Nanobody substitutions at the surface of a bacterial AAA family ATPase

Target, a bacterial AAA family ATPase or one domain of it: MVVFFGMIASGKSTLGEAWAEQHRAPYYNTDRVRKELAGLRPTDRRAEAAEQGIYAAGFTEKTYCTLLERAAADFSRGEEMVVLDGSYGRREDREAVRRMAALAGARCVFVLCTCREQEVRRRLALRARDPRSVFDGRWEIYLRQREGFELPDAAESADSLCLDTEQEVGVLLVGLGTEVGL

Starting nanobody: QVQLVESGGGSVQAGGSLRLSCAASGSISSFKIMAWFRQAPGKGREGVAVIVGIPLYYDAVKGRFTISQDNAKNTLYLQMNSLKPEDTAMYYCAADANSFIIRMGNDDPDYDYWGQGTQVTVSS

Modelled complex:
């Protein structure tokens, strides 16, 4: 199990998708699953007002449970690696992944993706086709995440890495492969 | 070779503040990782704060310490506020030019450069 996590626009999805493609592994993204559970398309920009509802604690819990259920099914079918992508800002949510992986006989690796706040703002601006409304909402999400984000603690040190995503993706993939032992 | 020299250590009462400095003999803007570690008497070295893309803080110091760098002065800083007796330790500056990945909780990383340390003593 490899979990790419961090705040919005931290580069976790770019790196996580590239890693999953390189290893031919199943890939699940919390933002996409939230939209699926709400009946929205992955690219539906009008869903940002609805995103406040789908980011409620109970909906977030359902989203994470869905990712774990899909990952568990993949391991039961003989997949050797599953890639998860989400904020995973709470230690409790990361511990739930560890419990599921242990039951499946899989090892966990958590990869905290970081970049400067100036770069977060730049990346959010590039993602928005209509920056007047969409950009402000996404920056507000970043600020909420930053306030409540729980970094890995000493108990998490055995399976937790942190990296700066302001490097070339190819360089990140090589370095991450070395650290994971692949 | 780059040399790192810490300064700003000393004795302070609990609740006080200190600012540590780490002067580099070369440009610190070229380092991908810059960090502070500490070692209390009779204990192993432990992480305090690190810059890897952004400042990250270990739980024991979160909200009290601030890591920063001034590239113009080739200096890494650690602002330490609300000091506690448990913060008493030798504080070390460290840097790495080639790694952009850290293992969280690694208390003995193989970084390129380490300072000699500066003592911080916090009395109750």

The site comprised target strands carrying T114 and S160 to D164, a helix carrying V171 to E179, and nearby loops. The binder's CDR3 lay along one strand, with F100, I102 and M104 making backbone hydrogen bonds to target D164, C162 and S160. Binder I101 rested against the helix, and R103 formed a salt bridge with target E179. From CDR2, V52, I54 and L56 covered the surface around target T114, L151 and C162.

All structures and effects described here were computed from predicted models of the interface, not measured. Numbering is sequential along each chain and follows no antibody scheme. Every substitution was in the binder, and each variant was compared with the template, the best design up to that point.

1. K32Y/M34L/Y58W/I102V was computed to be favorable and became the template. Y32 stayed against target Q167 but lacked the lysine's hydrogen bond. V102 kept the backbone bond to target C162 while giving up the isoleucine's packing there. Positions 34 and 58 had no lasting target contact before or after. Binder D59 gained a hydrogen bond to the backbone of target A154, but the contacts did not clearly explain the improvement.

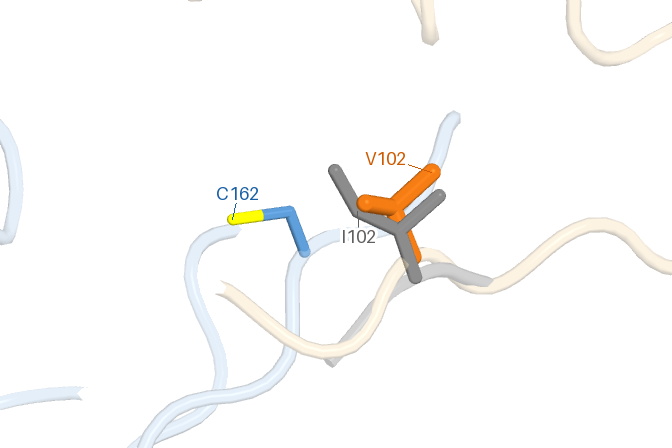
I102V beside target C162, with the old side chain gray, the new one orange and the target blue. In every panel, a dashed line is a polar contact in that particular model; some don't hold up in repeat predictions, and the text doesn't count them.

2. V52L/G53K/R103E was computed to be strongly unfavorable. L52 preserved the valine's contacts, and K53 gained a salt bridge with target D164, although it also approached the positive target R116. At 103, the salt bridge and hydrogen bond to target E179 gave way to neighboring negative charges. Repulsion was a plausible cost, though no substitution was isolated.

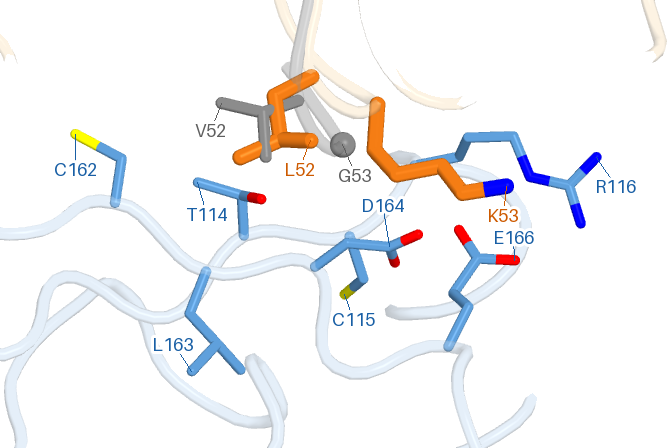
V52L and G53K near target T114, R116, C162 and D164.

3. For V52G/W58Y/F100G, the computed effect was also strongly unfavorable. G52 lost the valine's packing along target C162 to D164 and its backbone bond to target T114. G100 only grazed the target, whereas phenylalanine had lain against target Q167, V171 and L172. Position 58 stayed out of steady contact. Glycine both removes nonpolar surface and loosens a loop, and either effect could have contributed.

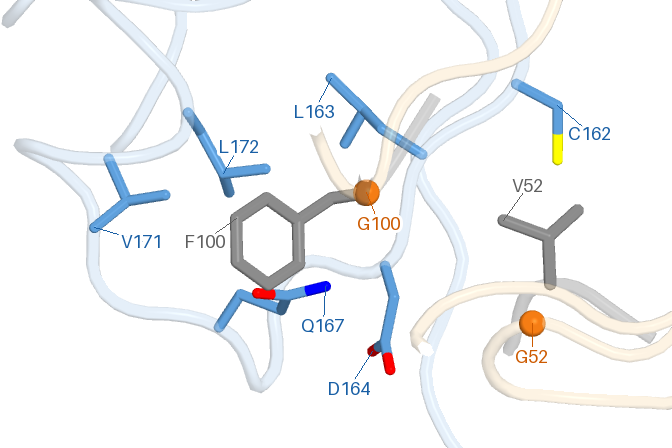
F100G and V52G with target C162 to D164, Q167, V171 and L172.

4. V52N/W58Y/N98D/V102P was computed to be highly unfavorable. The binder could not be placed reliably, so no new contacts could be read. In the template, V102 had paired with the backbone of target C162. Proline lacks an amide hydrogen and may have disrupted that pairing, while a polar asparagine may have fitted poorly where V52 had packed.

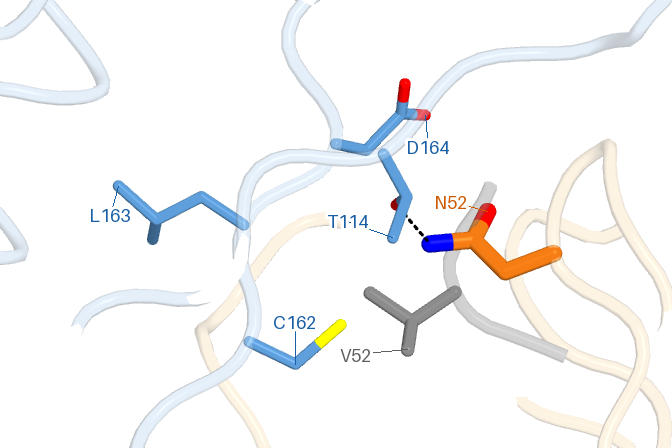
V52N with target T114, C162, L163 and D164.

5. N106F alone was computed to be unfavorable. Neither asparagine nor phenylalanine held a steady contact with the target, and binder D59 now sat near the like charge of target D153. The ring apparently added hydrophobic surface without finding a partner, although the contacts explained little.

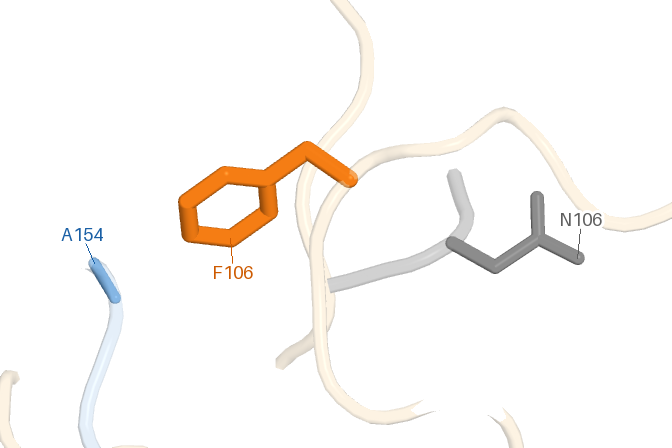
N106F near target A154.

6. Y32N/G53H/R103Y came out as strongly unfavorable in the computation. H53 packed against target C115 and R116 and hydrogen-bonded to target D164, but N32 scarcely reached target Q167. Y103 lay against target S160 and L161 without the arginine's bonds to target E179. As in variant 2, new contacts at 53 accompanied the loss of that salt bridge, suggesting that they were a poor exchange for it.

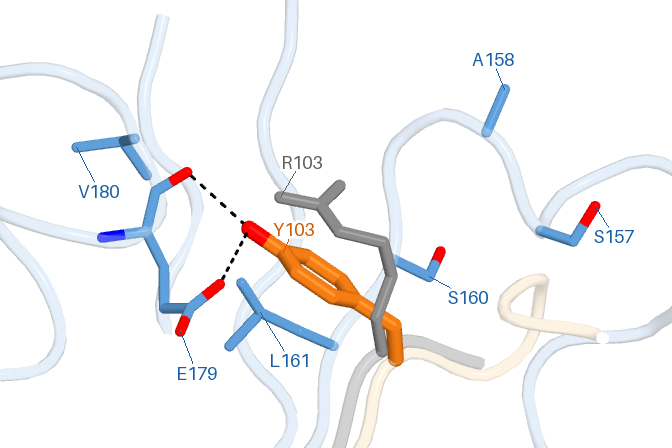
R103Y among target S157, S160, L161 and E179.

7. The reversion Y32K was computed to be unfavorable. Lysine touched target Q167 as tyrosine had, without recovering its original hydrogen bond, and binder V52 lost its packing against target D164. This isolated one substitution from variant 1 and supported tyrosine at 32, perhaps because a broad, rigid ring covered the surface better than a flexible chain.

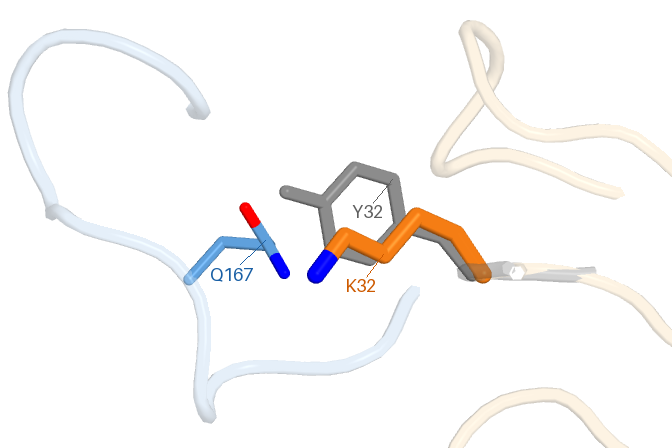
Y32K beside target Q167.

8. V52Y had a strongly unfavorable computed effect. Tyrosine retained the valine's contacts and added a hydrogen bond to the backbone of target D164. Other contacts rose and fell around it: binder I54 reached target M7, for example, while binder L56 left target C162. The large ring may have disturbed its neighbors' fit, but the contacts did not account for so large a penalty.

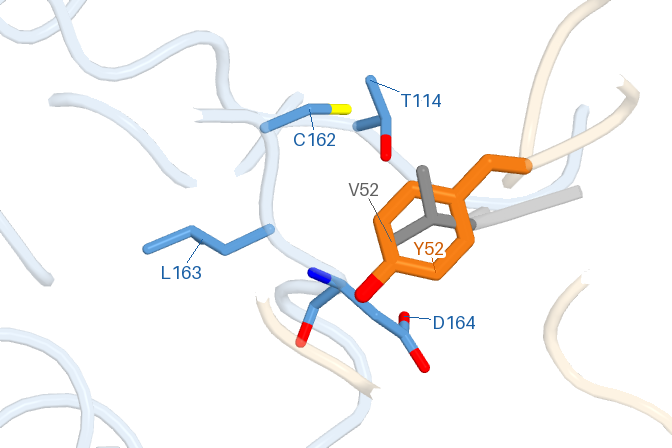
V52Y with target T114 and C162 to D164.

9. Y32R/V102I/D107G/P109D was computed to be unfavorable. R32 stayed against target Q167 and added a salt bridge to target D164, while binder D59 traded its hydrogen bond to target A154 for a salt bridge with target R91. I102 kept the backbone pairing, and positions 107 and 109 made no lasting contact. Exposed salt bridges often yield little because water competes for the charges, and these may not have repaid the loss of tyrosine.

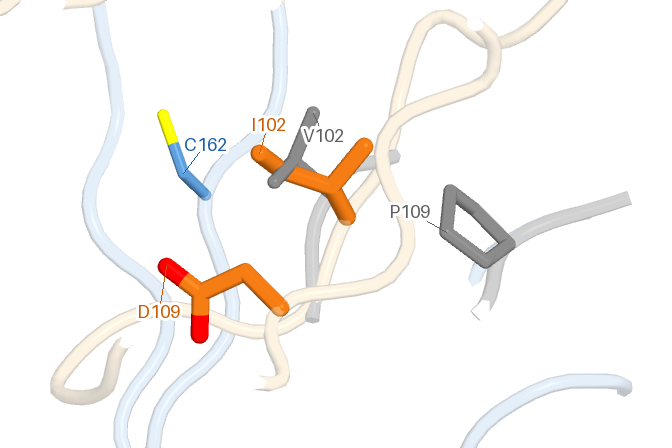
V102I and P109D with target C162.

10. The computed result for Y32T/L56F/D59M was unfavorable. The short T32 hardly met target Q167. F56 extended the leucine's contacts to target L112 and T114, and M59 rested on target D153 in place of the aspartate's hydrogen bond to target A154. Losing Y32 could have masked a benefit elsewhere, so the value of F56 remained unresolved.

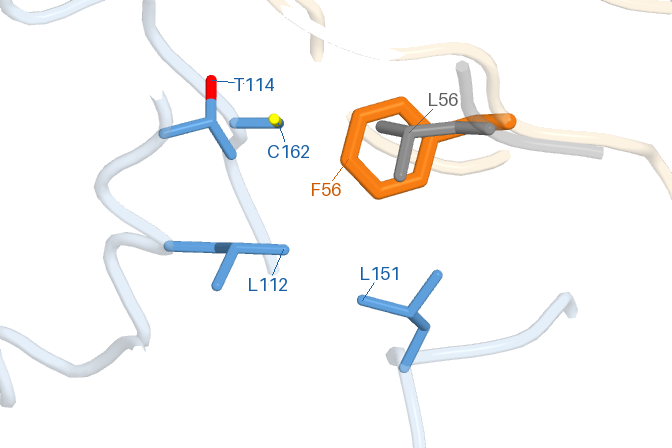
L56F among target L112, T114, L151 and C162.

11. L56M was computed to be favorable and was carried forward in the template. Methionine kept the leucine's contacts with target L151 and C162 and also reached target L112 and P152. Binder I54 settled against target L151, although some contacts elsewhere were lost. A longer, unbranched side chain probably adapted better to this nonpolar patch.

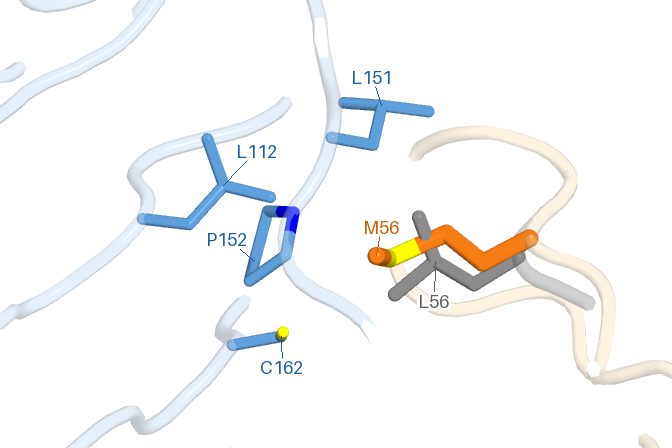
L56M among target L112, L151, P152 and C162.

12. N106F, now on the M56 template, was computed to be strongly unfavorable. Again neither side chain engaged the target steadily. Contacts along the helix were reshuffled, binder I54 left target L151, and binder M104 left target D153. The effect therefore seemed indirect, and its size was unexplained.

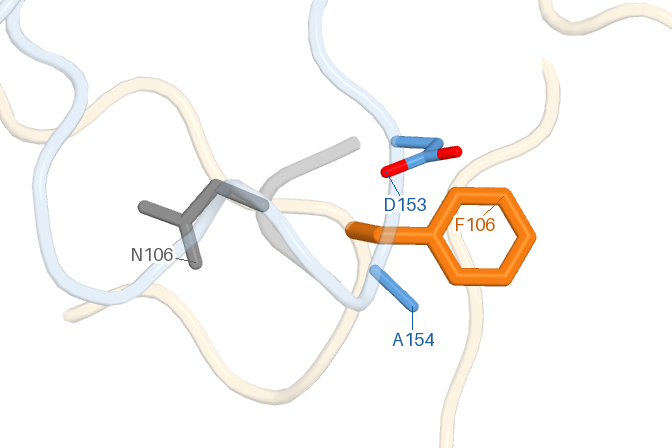
N106F near target D153 and A154, with the old binder laid onto the new pose.

13. M56L/F100G/V102I/M104L was computed to be unfavorable. The binder shifted, and L56 kept only target L151 of the methionine's partners. G100 made a backbone hydrogen bond to target Q167 but gave up the ring's packing against the helix. I102 and L104 both packed against target C162, and L104 paired with the backbone of target S160. These gains along the strand apparently fell short of the losses at 56 and 100.

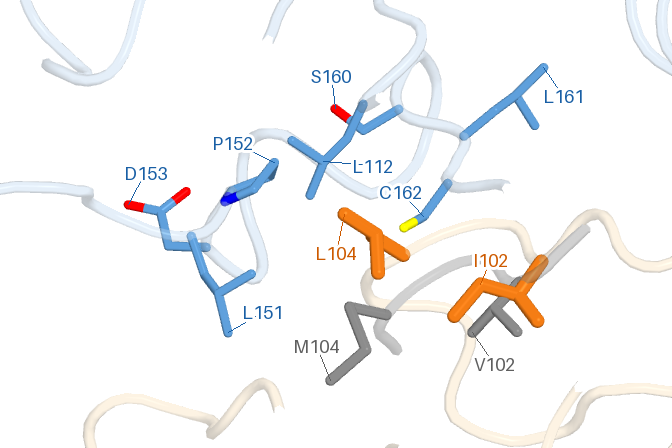
M104L and V102I with target P152, D153, S160 and C162.

14. F100L/I101W/R103G proved strongly unfavorable in the computation. In an altered pose, W101 reached target G175 and L176 and hydrogen-bonded to the G175 backbone, while L100 retained only target V171. G103 lost the arginine's contacts with target S157, L161 and E179. Removal of the salt bridge was again a likely cost, although the bulk of tryptophan could also have mattered.

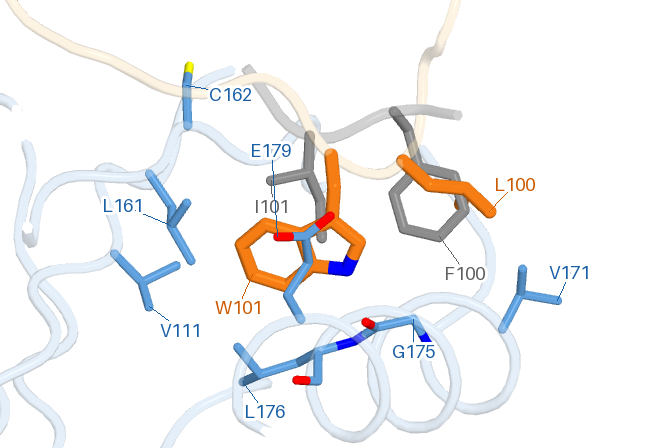
I101W and F100L with target L161, V171, G175, L176 and E179.

15. D59S/F100L/V102I/G105N was computed to be roughly neutral, and the template was kept. S59 removed a negative charge near target D153, and N105, unlike glycine, hydrogen-bonded to the backbone of target P152. L100 still covered target V171 and L172, and I102 added packing against target C162. As the binder moved, Y32 left target Q167 for target T114 and L163, while binder V52 lost its bond to T114. Gains and losses seemed to cancel.

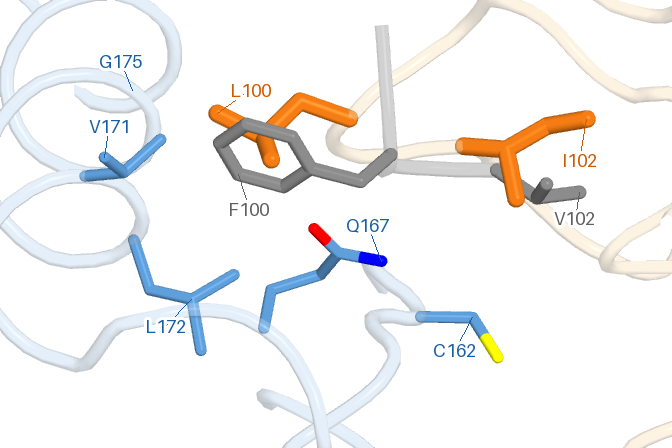
F100L and V102I with target C162, Q167, V171 and L172.

16. For Y32K/L34M/F100G/V102D, the computed outcome was highly unfavorable. No dependable binding arrangement emerged. The variant removed the rings that had met target Q167 and the helix, and it put a charge where V102 had paired with target C162. Aspartate, like the proline of variant 4, is a poor strand former, which suggested a shared cause without proving one.

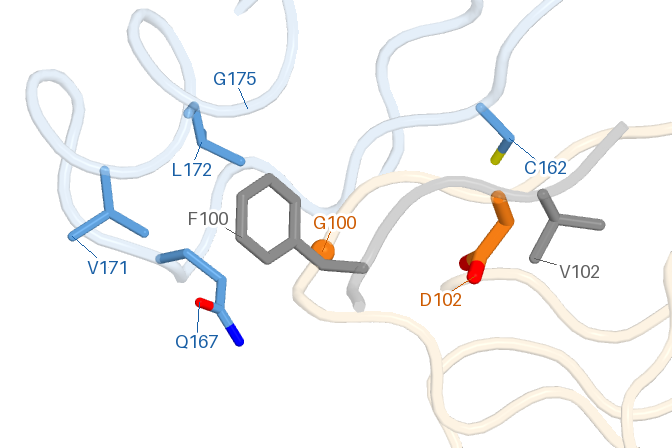
F100G and V102D with target C162, Q167, V171 and L172.

17. I101L/N106F/P109D was computed to be favorable and became the template. In a shifted pose, L101 kept target L163 and E179 and exchanged target L161 for G175 and L176. F106 now lay against target D153 and A154, whereas position 109 still made no steady contact. Binder Y32 moved from target Q167 to hydrogen-bond with target T114 and the L163 backbone. Because N106F alone had twice been unfavorable, its fit probably depended on the accompanying substitutions and the new pose.

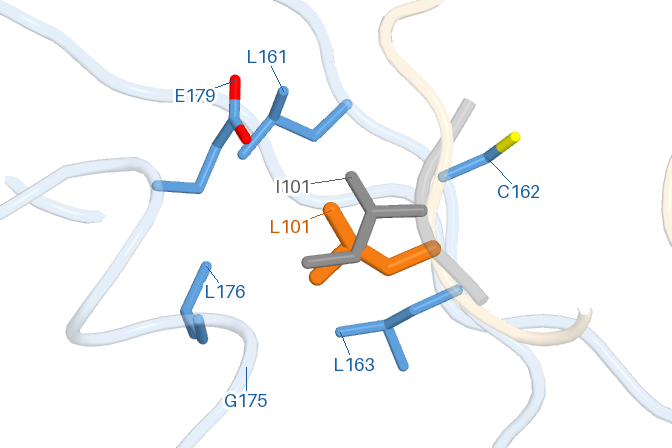
I101L among target L161, L163, G175, L176 and E179.

18. F100L alone was computed to be essentially neutral and was not adopted. Leucine kept the backbone bond to target D164 and the packing against target Q167 and V171, but no longer reached target L172 or G175. The ring's extra reach therefore seemed to add little.

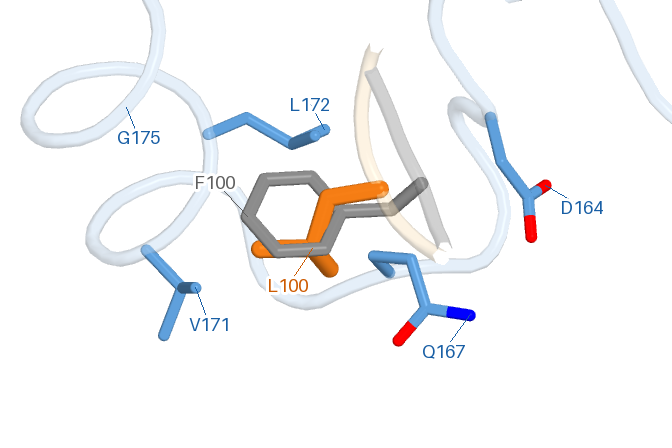
F100L with target D164, Q167, V171, L172 and G175.

The best design was variant 17, which was computed to be much more favorable than the start and had a confidently predicted interface. It carried K32Y/M34L/L56M/Y58W/I101L/I102V/N106F/P109D.

Final nanobody: QVQLVESGGGSVQAGGSLRLSCAASGSISSFYILAWFRQAPGKGREGVAVIVGIPMYWDAVKGRFTISQDNAKNTLYLQMNSLKPEDTAMYYCAADANSFLVRMGFDDDDYDYWGQGTQVTVSS

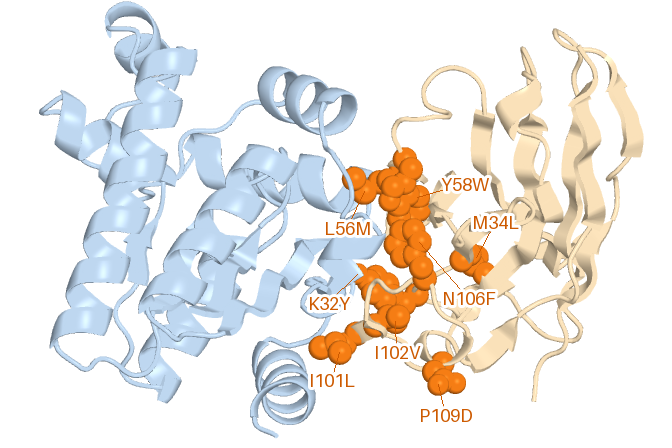
The whole final complex, with the target pale blue, the binder pale orange and the side chains that differ from the start as orange spheres.

The predictions favored a CDR3 that paired along the target strand, with binder positions 100, 102 and 104 bonded to the backbone of target D164, C162 and S160. Position 100 accepted phenylalanine or leucine, and 102 appeared to suit the strand formers valine and isoleucine. Binder L101 supplied nonpolar packing against the target helix, and M104 did so around target L112 and P152. Binder R103 paired with target E179, and every variant that replaced it was strongly unfavorable, although each also carried other substitutions.

Outside CDR3, the predictions preferred tyrosine at 32, which finally both packed and hydrogen-bonded on the target strands. They also favored a compact valine at 52 and a flexible methionine at 56, which ended against target M7, F149 and L151. Binder W58 reached target L151 and P152 in the final pose, but its contribution was never isolated.

The models argued against tyrosine at 52 and against phenylalanine at 106 where the ring had no surface to meet. With less certainty, because the evidence came from combined substitutions, they also disfavored other replacements of V52, large residues at 53, glycine at 100, and proline or aspartate at 102.